# Fitting a nanobody to a plant CHCH domain protein

How does a binder grip a surface that mixes greasy patches with charged ones? On this CHCH domain-containing protein from Caryophyllales, helices present aliphatic, aromatic and charged side chains close together, next to a stretch of strand and loop. A nanobody has to cover the nonpolar parts without leaving polar groups buried and unpaired.

The target sequence is: MAASAVDAVGEPIPTSAVLMASSKHIGLRCHGENVEFLKCKKKDSNPEKCLDKGNQVTRCVFGLLRDLHQRCTKEMDSYVGCMYYHTNEFDLCRKEQQEFEKACPLE

The starting nanobody is: QVQLVESGGGLVQAGGSLRLSCAASGFPVSRLNMYWYRQAPGKEREWVAAILTIGGSTEYADSVKGRFTISRDNAKNTVYLQMNSLKPEDTAVYYCYVLIRREYWGQGTQVTVSA

Modelled complex:
Amino acid sequence: MAASAVDAVGEPIPTSAVLMASSKHIGLRCHGENVEFLKCKKKDSNPEKCLDKGNQVTRCVFGLLRDLHQRCTKEMDSYVGCMYYHTNEFDLCRKEQQEFEKACPLE
Amino acid sequence: QVQLVESGGGLVQAGGSLRLSCAASGFPVSRLNMYWYRQAPGKEREWVAAILTIGGSTEYADSVKGRFTISRDNAKNTVYLQMNSLKPEDTAVYYCYVLIRREYWGQGTQVTVSA
């Protein structure tokens, strides 16, 4: 996963380090939105028909990332910074991951 | 190798404006959350503003909302704090901050707001 895109005002979308560090939380919290999007894609191959469902996935992910940052600021920054530094090598960031998951438990 | 250098502080009358700059080296400011903190004499360092990598979101302490704006210029690798409608209680040393495996702070820039 590469994080090189920016929005219309030049601000970056979530980097790969942010997404990889939060991947377990995203998978649990946004599961329902992902399932509804996939169901829509199965029933209708026209991508325009599923734009609303895709937007719901995106809103869930951004909302979750902001929630995690507010609740676990230092732990999330530390884990993301480690993943950025080591190019998403999970094995090199296990201490940071454990502190992040302790501060923001998986549910 | 990571360095943060703040500039733009000074003396200004209440109601005035200043723009602080934080020139970063050793990492791109677009890739990590960046923060401004401040420390008034005799007080603990307190958070002021953040610019996040999560959709370009910005966040502010309640005491500065509506008056301060954090931004960044990726081409210059610099983060800014535009401070408007300054009050004497904004007097502090302002610090730029990033966390990359360890905490990095700039040296700070003094902002003094006279009544």

Nothing here is measured in a lab: both the structures and the effects of mutations come from computer predictions. Mutations are always in the nanobody, and numbering runs sequentially along each chain, with no antibody scheme.

## S30R and Y35H

In the binder's CDR1, S30 grazes target P12, while Y35 hydrogen-bonds to target H69 and D77. Is this variant a stronger or weaker candidate?

Far weaker, the prediction suggests, and no reliable complex emerges. Histidine may be too short to replace tyrosine's hydroxyl, though the new arginine could also interfere.

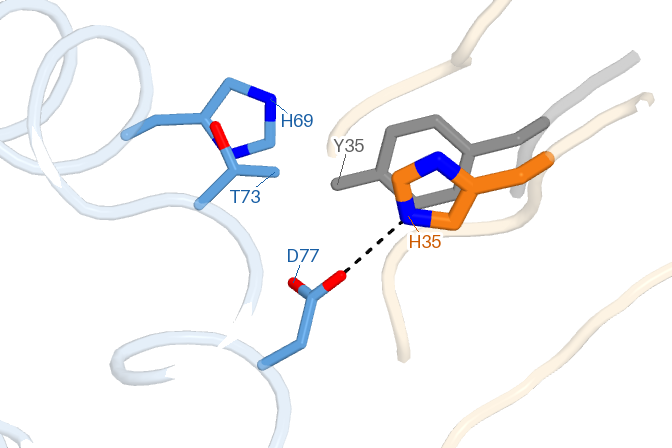
Y35H beside target H69, T73 and D77, with the old side chain gray, the new one orange and target residues blue. Dashes in these pictures mark polar contacts in a single prediction; the text goes by what most predictions agree on, which may be fewer bonds.

## N33S, Y35W and G56L

Binder N33 and Y35 both hydrogen-bond to target H69 and D77, and CDR2's G56 brushes target E11 and P12. How does binding shift, if at all?

Predicted binding drops sharply, and the placement becomes uncertain. Shortening one polar side chain and enlarging the other plausibly disrupts their shared network.

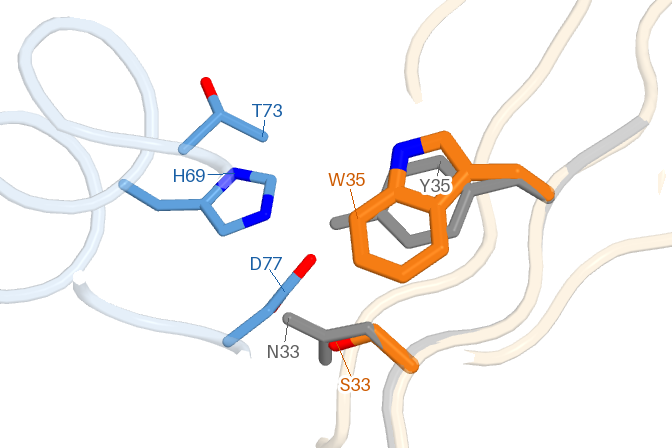
Y35W and N33S, overlaid on the earlier pose, with target H69, T73 and D77.

## R31K and G56V

Binder R31 rests against target Y84, and G56 skims target E11 and P12. Which binds more strongly, this variant or the starting design?

The variant is predicted to, so both mutations are kept. K31 stays on Y84, and V56 only grazes P12. Binder P28 now meets Y84 too, and binder T53 gains a backbone hydrogen bond with target T15. The benefit may come from the loops settling differently.

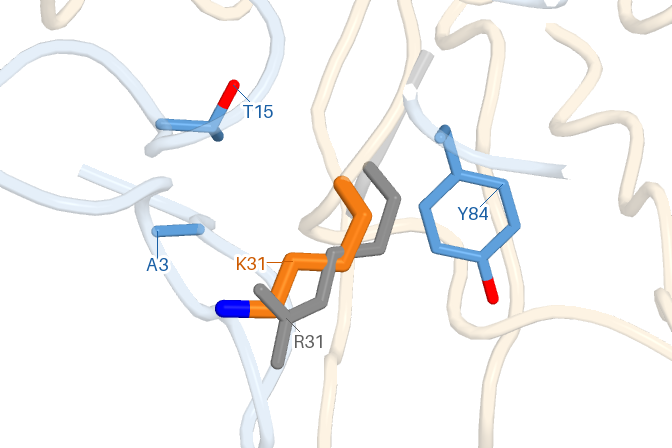
R31K with target A3, T15 and Y84.

## N33D, Y35A and E59W

Binder N33 and Y35 hold target H69 and D77, while E59 lightly touches target R66 and Q70. Does binding get better or worse?

Much worse, most likely: the model finds no dependable arrangement. Alanine removes the tyrosine's hydrogen bonds, and aspartate would put a negative charge beside D77. Either could be costly.

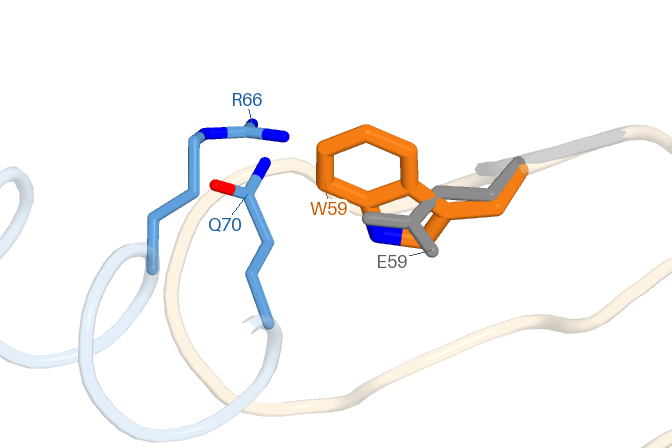
E59W, overlaid on the earlier pose, with target R66 and Q70.

## F27I and L99V

Binder F27 grazes target Y84, and CDR3's L99 lies against target D77 and S78. Could these mutations tighten the hold?

No, a far looser hold is predicted, with no clear docking position. Valine may fall short of the helix that leucine reaches, but the lost ring at 27 could matter too.

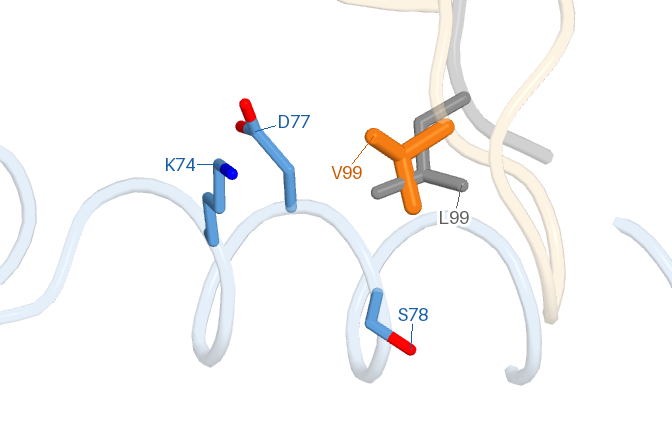
L99V with target K74, D77 and S78.

## P28I and R101K

Binder P28 contacts target Y84, and R101 lies along target Y85 and H86. Does this pair make a stronger or weaker candidate?

Stronger, by the prediction, and it becomes the best design so far. I28 makes a backbone hydrogen bond to Y84, perhaps helped by losing proline's constraints. K101 keeps both neighbors, adds target C82 and hydrogen-bonds to H86. Either mutation could explain the gain.

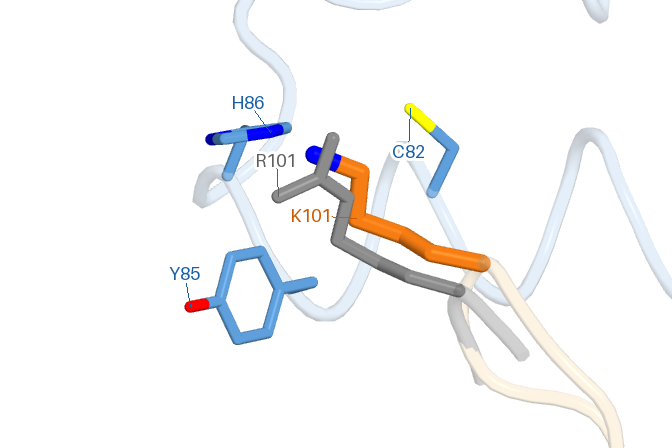
R101K with target C82, Y85 and H86.

## L52I and I54V

In CDR2, L52 leans on target H69, and I54 spans target V18, L65, R66 and H69. Which way does binding move, if it moves?

Steeply downward, in the model. I52 still meets H69, but V54 gives up R66 and H69 while picking up target P14, and binder T53 stops pressing on target T15. Even small changes in shape seem to unsettle this fit.

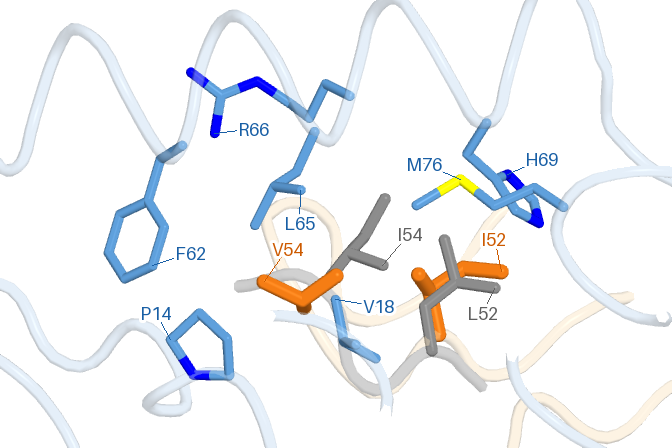
I54V and L52I with target P14, V18, L65, R66 and H69.

## Y35R and K101Q

Binder Y35 hydrogen-bonds to target H69 and D77, while K101 touches target C82, Y85 and H86. How does this variant rank against the best design so far?

The best design so far is predicted to bind more strongly. R35 forms a salt bridge with D77 but loses H69, and Q101 keeps only Y85. Binder I54 gains target M76 as T53 eases off target T15. One new charge pair apparently cannot repay the losses.

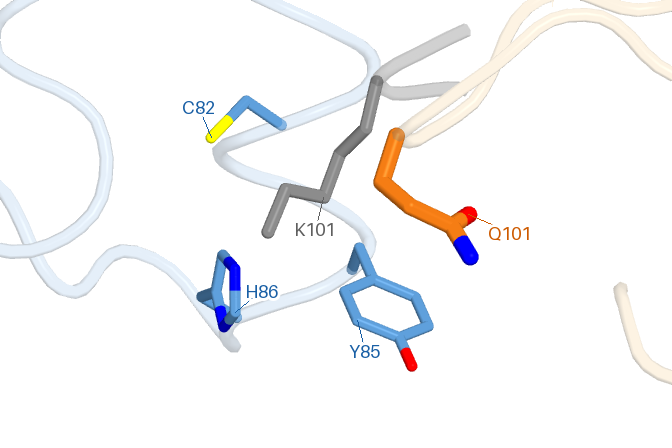
K101Q with target C82, Y85 and H86.

## V56G, S57T and K101P

Binder V56 and S57 have no consistent partners, whereas K101 hydrogen-bonds to target H86 and touches C82 and Y85. Is binding better or worse?

It is expected to be much worse. G56 and T57 merely brush the target. P101 meets target S78, C82 and E96, leaving Y85 and H86. Binder I100 gains target G81, but I54 loses target V18. Proline lacks lysine's reach and hydrogen-bond donor, a likely part of the cost.

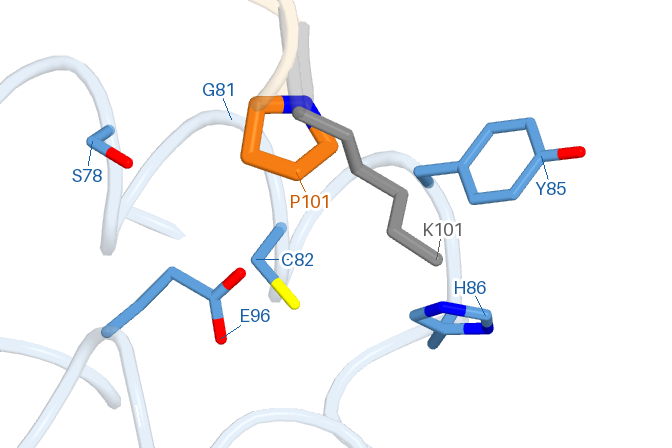
K101P with target S78, C82, Y85, H86 and E96.

## I28T, T53S and I54G

Binder I28 and T53 make backbone hydrogen bonds to target Y84 and T15 respectively, and I54 covers the patch around target V18 and L65. Might this variant grip more tightly?

No, the modelled grip is far looser, and its position is uncertain. All three mutations remove nonpolar surface, and glycine probably leaves that patch bare.

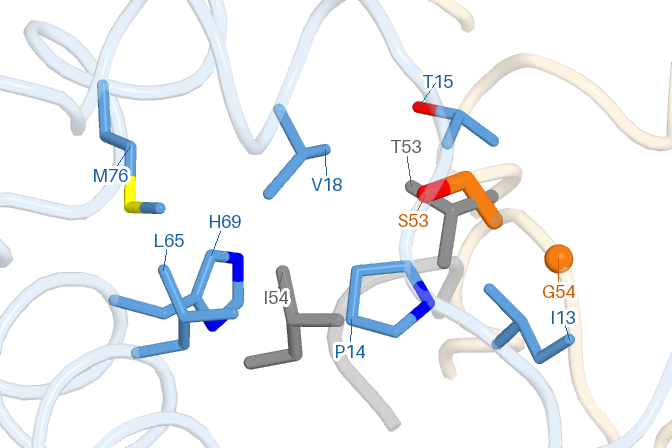
I54G and T53S, overlaid on the earlier pose, with target T15, V18, L65 and H69.

## T53V, S57D and E103D

Binder T53 sits against target T15, S57 has no regular partner, and E103 forms a salt bridge with target K74. Is the result a stronger or weaker candidate?

Stronger, the prediction says, and all three mutations carry forward. V53 keeps the contact and backbone bond with T15, so threonine's hydroxyl looks dispensable. D57 forms a salt bridge with target R66, while the shorter D103 hardly reaches K74. The trade may be favorable, though no mutation is tested alone.

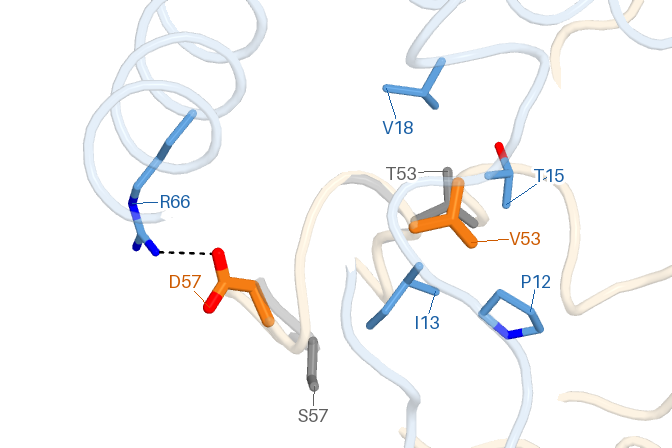
T53V and S57D with target I13, T15, V18 and R66.

## K31G, L32F and L52F

Binder K31 and L32 nestle against target Y84, and L52 against target H69. What happens to binding?

Predicted binding falls a long way, with no trustworthy complex. Glycine removes a side chain from Y84, and the phenylalanines may crowd spaces that suit leucine.

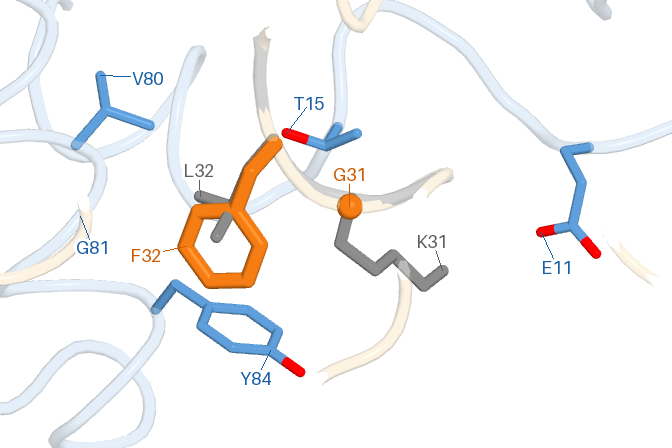
L32F and K31G, overlaid on the earlier pose, with target T15, V80, G81 and Y84.

## V53S, L99Y and K101R

Binder V53 rests on target T15, L99 on target K74, D77 and S78, and K101 on target C82, Y85 and H86. Which binds more strongly, this variant or the best design so far?

The best design so far, by a wide predicted margin, and the variant cannot be placed reliably. Earlier designs dock with R101, so suspicion falls more on the small serine or bulky tyrosine.

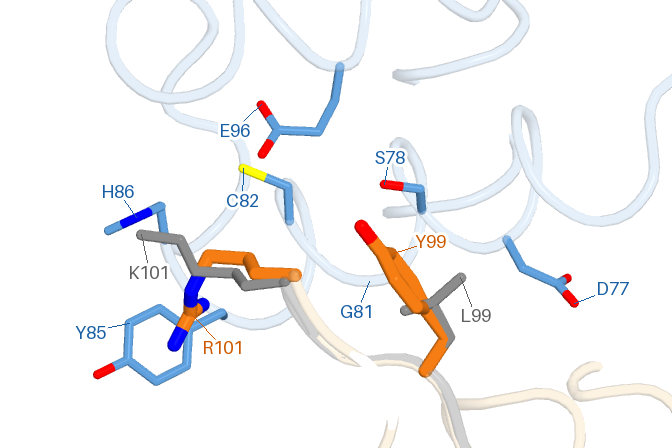
K101R and L99Y, overlaid on the earlier pose, with target D77, S78, Y85 and H86.

## Y35R, G55R and L99F

Binder Y35 bonds to target H69 and D77, G55 skims target I13, and L99 lies over target K74, D77 and S78. Does binding improve or worsen?

It is predicted to worsen greatly, with no settled pose. An earlier variant still docks with R35, so added bulk at 55 or 99 may contribute.

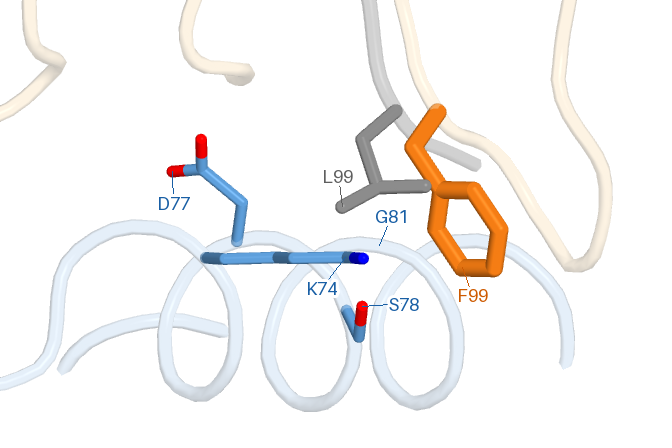
L99F with target K74, D77, S78 and G81.

## L52M and I100V

Binder L52 contacts target H69, and I100 contacts target Y85. Could these swaps give a firmer hold?

No, the computed hold is much weaker. Both contacts survive, and binder V56 even gains target P12, so the contacts do not explain the drop.

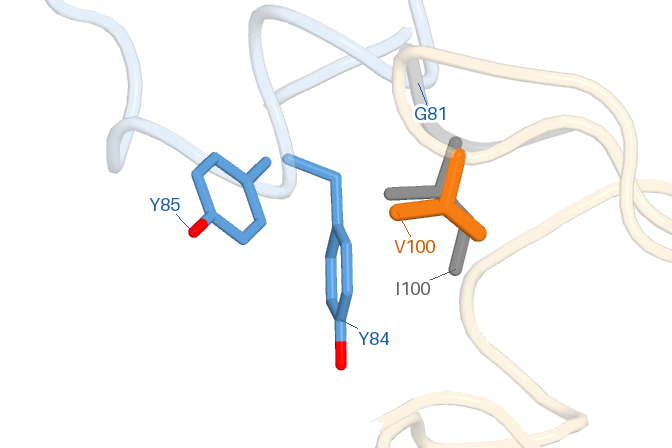
I100V with target G81, Y84 and Y85.

## Y35T and V53S

Binder Y35 engages target H69 and D77, and V53 lies against target T15. Would this be a stronger or weaker candidate?

Far weaker, it seems from the model, which offers no convincing placement. Threonine keeps a hydroxyl but probably cannot reach tyrosine's partners, and serine lacks the branch that threonine and valine both supply at 53.

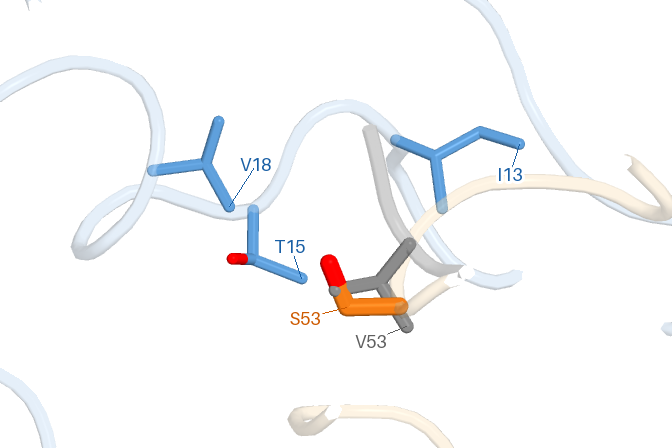
V53S, overlaid on the earlier pose, with target I13, T15 and V18.

## F27L and I54W

Binder F27 now sits against target Y84, and I54 against target V18, L65 and H69. Does binding shift?

Yes, predicted binding shifts far downward. W54 keeps those partners and adds target P14 and M76, while binder K31 gains target T15 and I100 gains Y84. L27, however, scarcely touches Y84. The lost ring or an oversized tryptophan may outweigh the extra contacts.

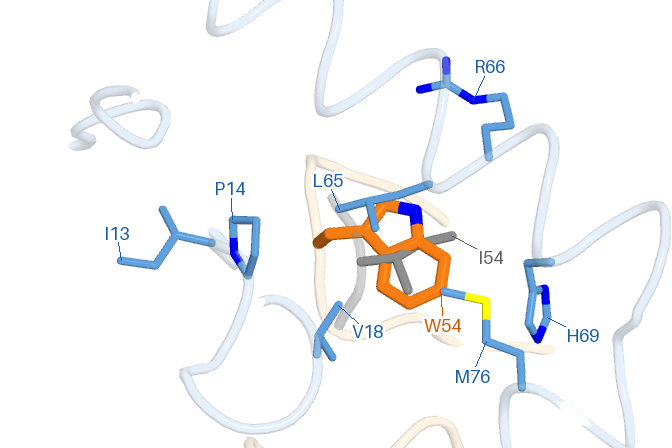
I54W with target P14, V18, L65, H69 and M76.

## What this target wants

The best design overall carries P28I, R31K, T53V, G56V, S57D, R101K and E103D. It is predicted to bind far better than the start, with a confidently modelled interface.

Its sequence is: QVQLVESGGGLVQAGGSLRLSCAASGFIVSKLNMYWYRQAPGKEREWVAAILVIGVDTEYADSVKGRFTISRDNAKNTVYLQMNSLKPEDTAVYYCYVLIKRDYWGQGTQVTVSA

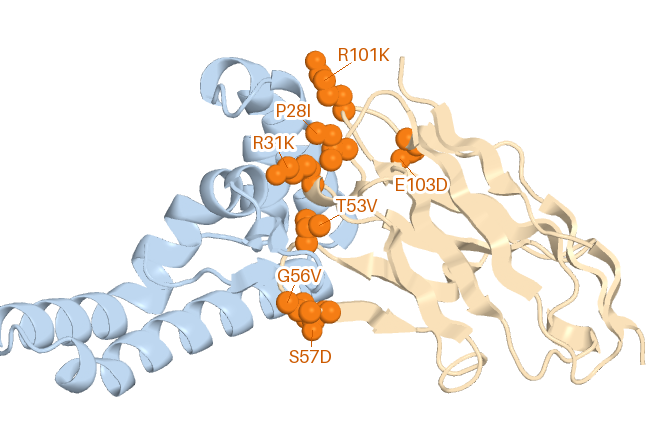
The final complex, with the target pale blue, the binder pale orange and side chains that differ from the start as orange spheres.

Every variant combines mutations, so preferences at single positions are inferences. The predictions favor a polar center, with binder N33 and Y35 hydrogen-bonded to target H69 and D77. Around it they favor medium-sized aliphatic side chains in the binder: L52 on H69, branched V53 on T15, I54 on V18 and L65, and L99 on K74, D77 and S78.

Target Y84 is best served by the binder's F27, K31 and L32, plus a backbone bond from I28. Next door, binder I100 covers Y85, and the long, flexible K101 reaches H86. At the edges, binder D57 pairs with target R66, and framework R72 with target D7.

The predictions argue against replacing binder Y35, reshaping 52, 54 or 99, putting serine at 53, shortening K101 or removing the ring at 27. On this target, a close fit appears to matter more than extra contacts.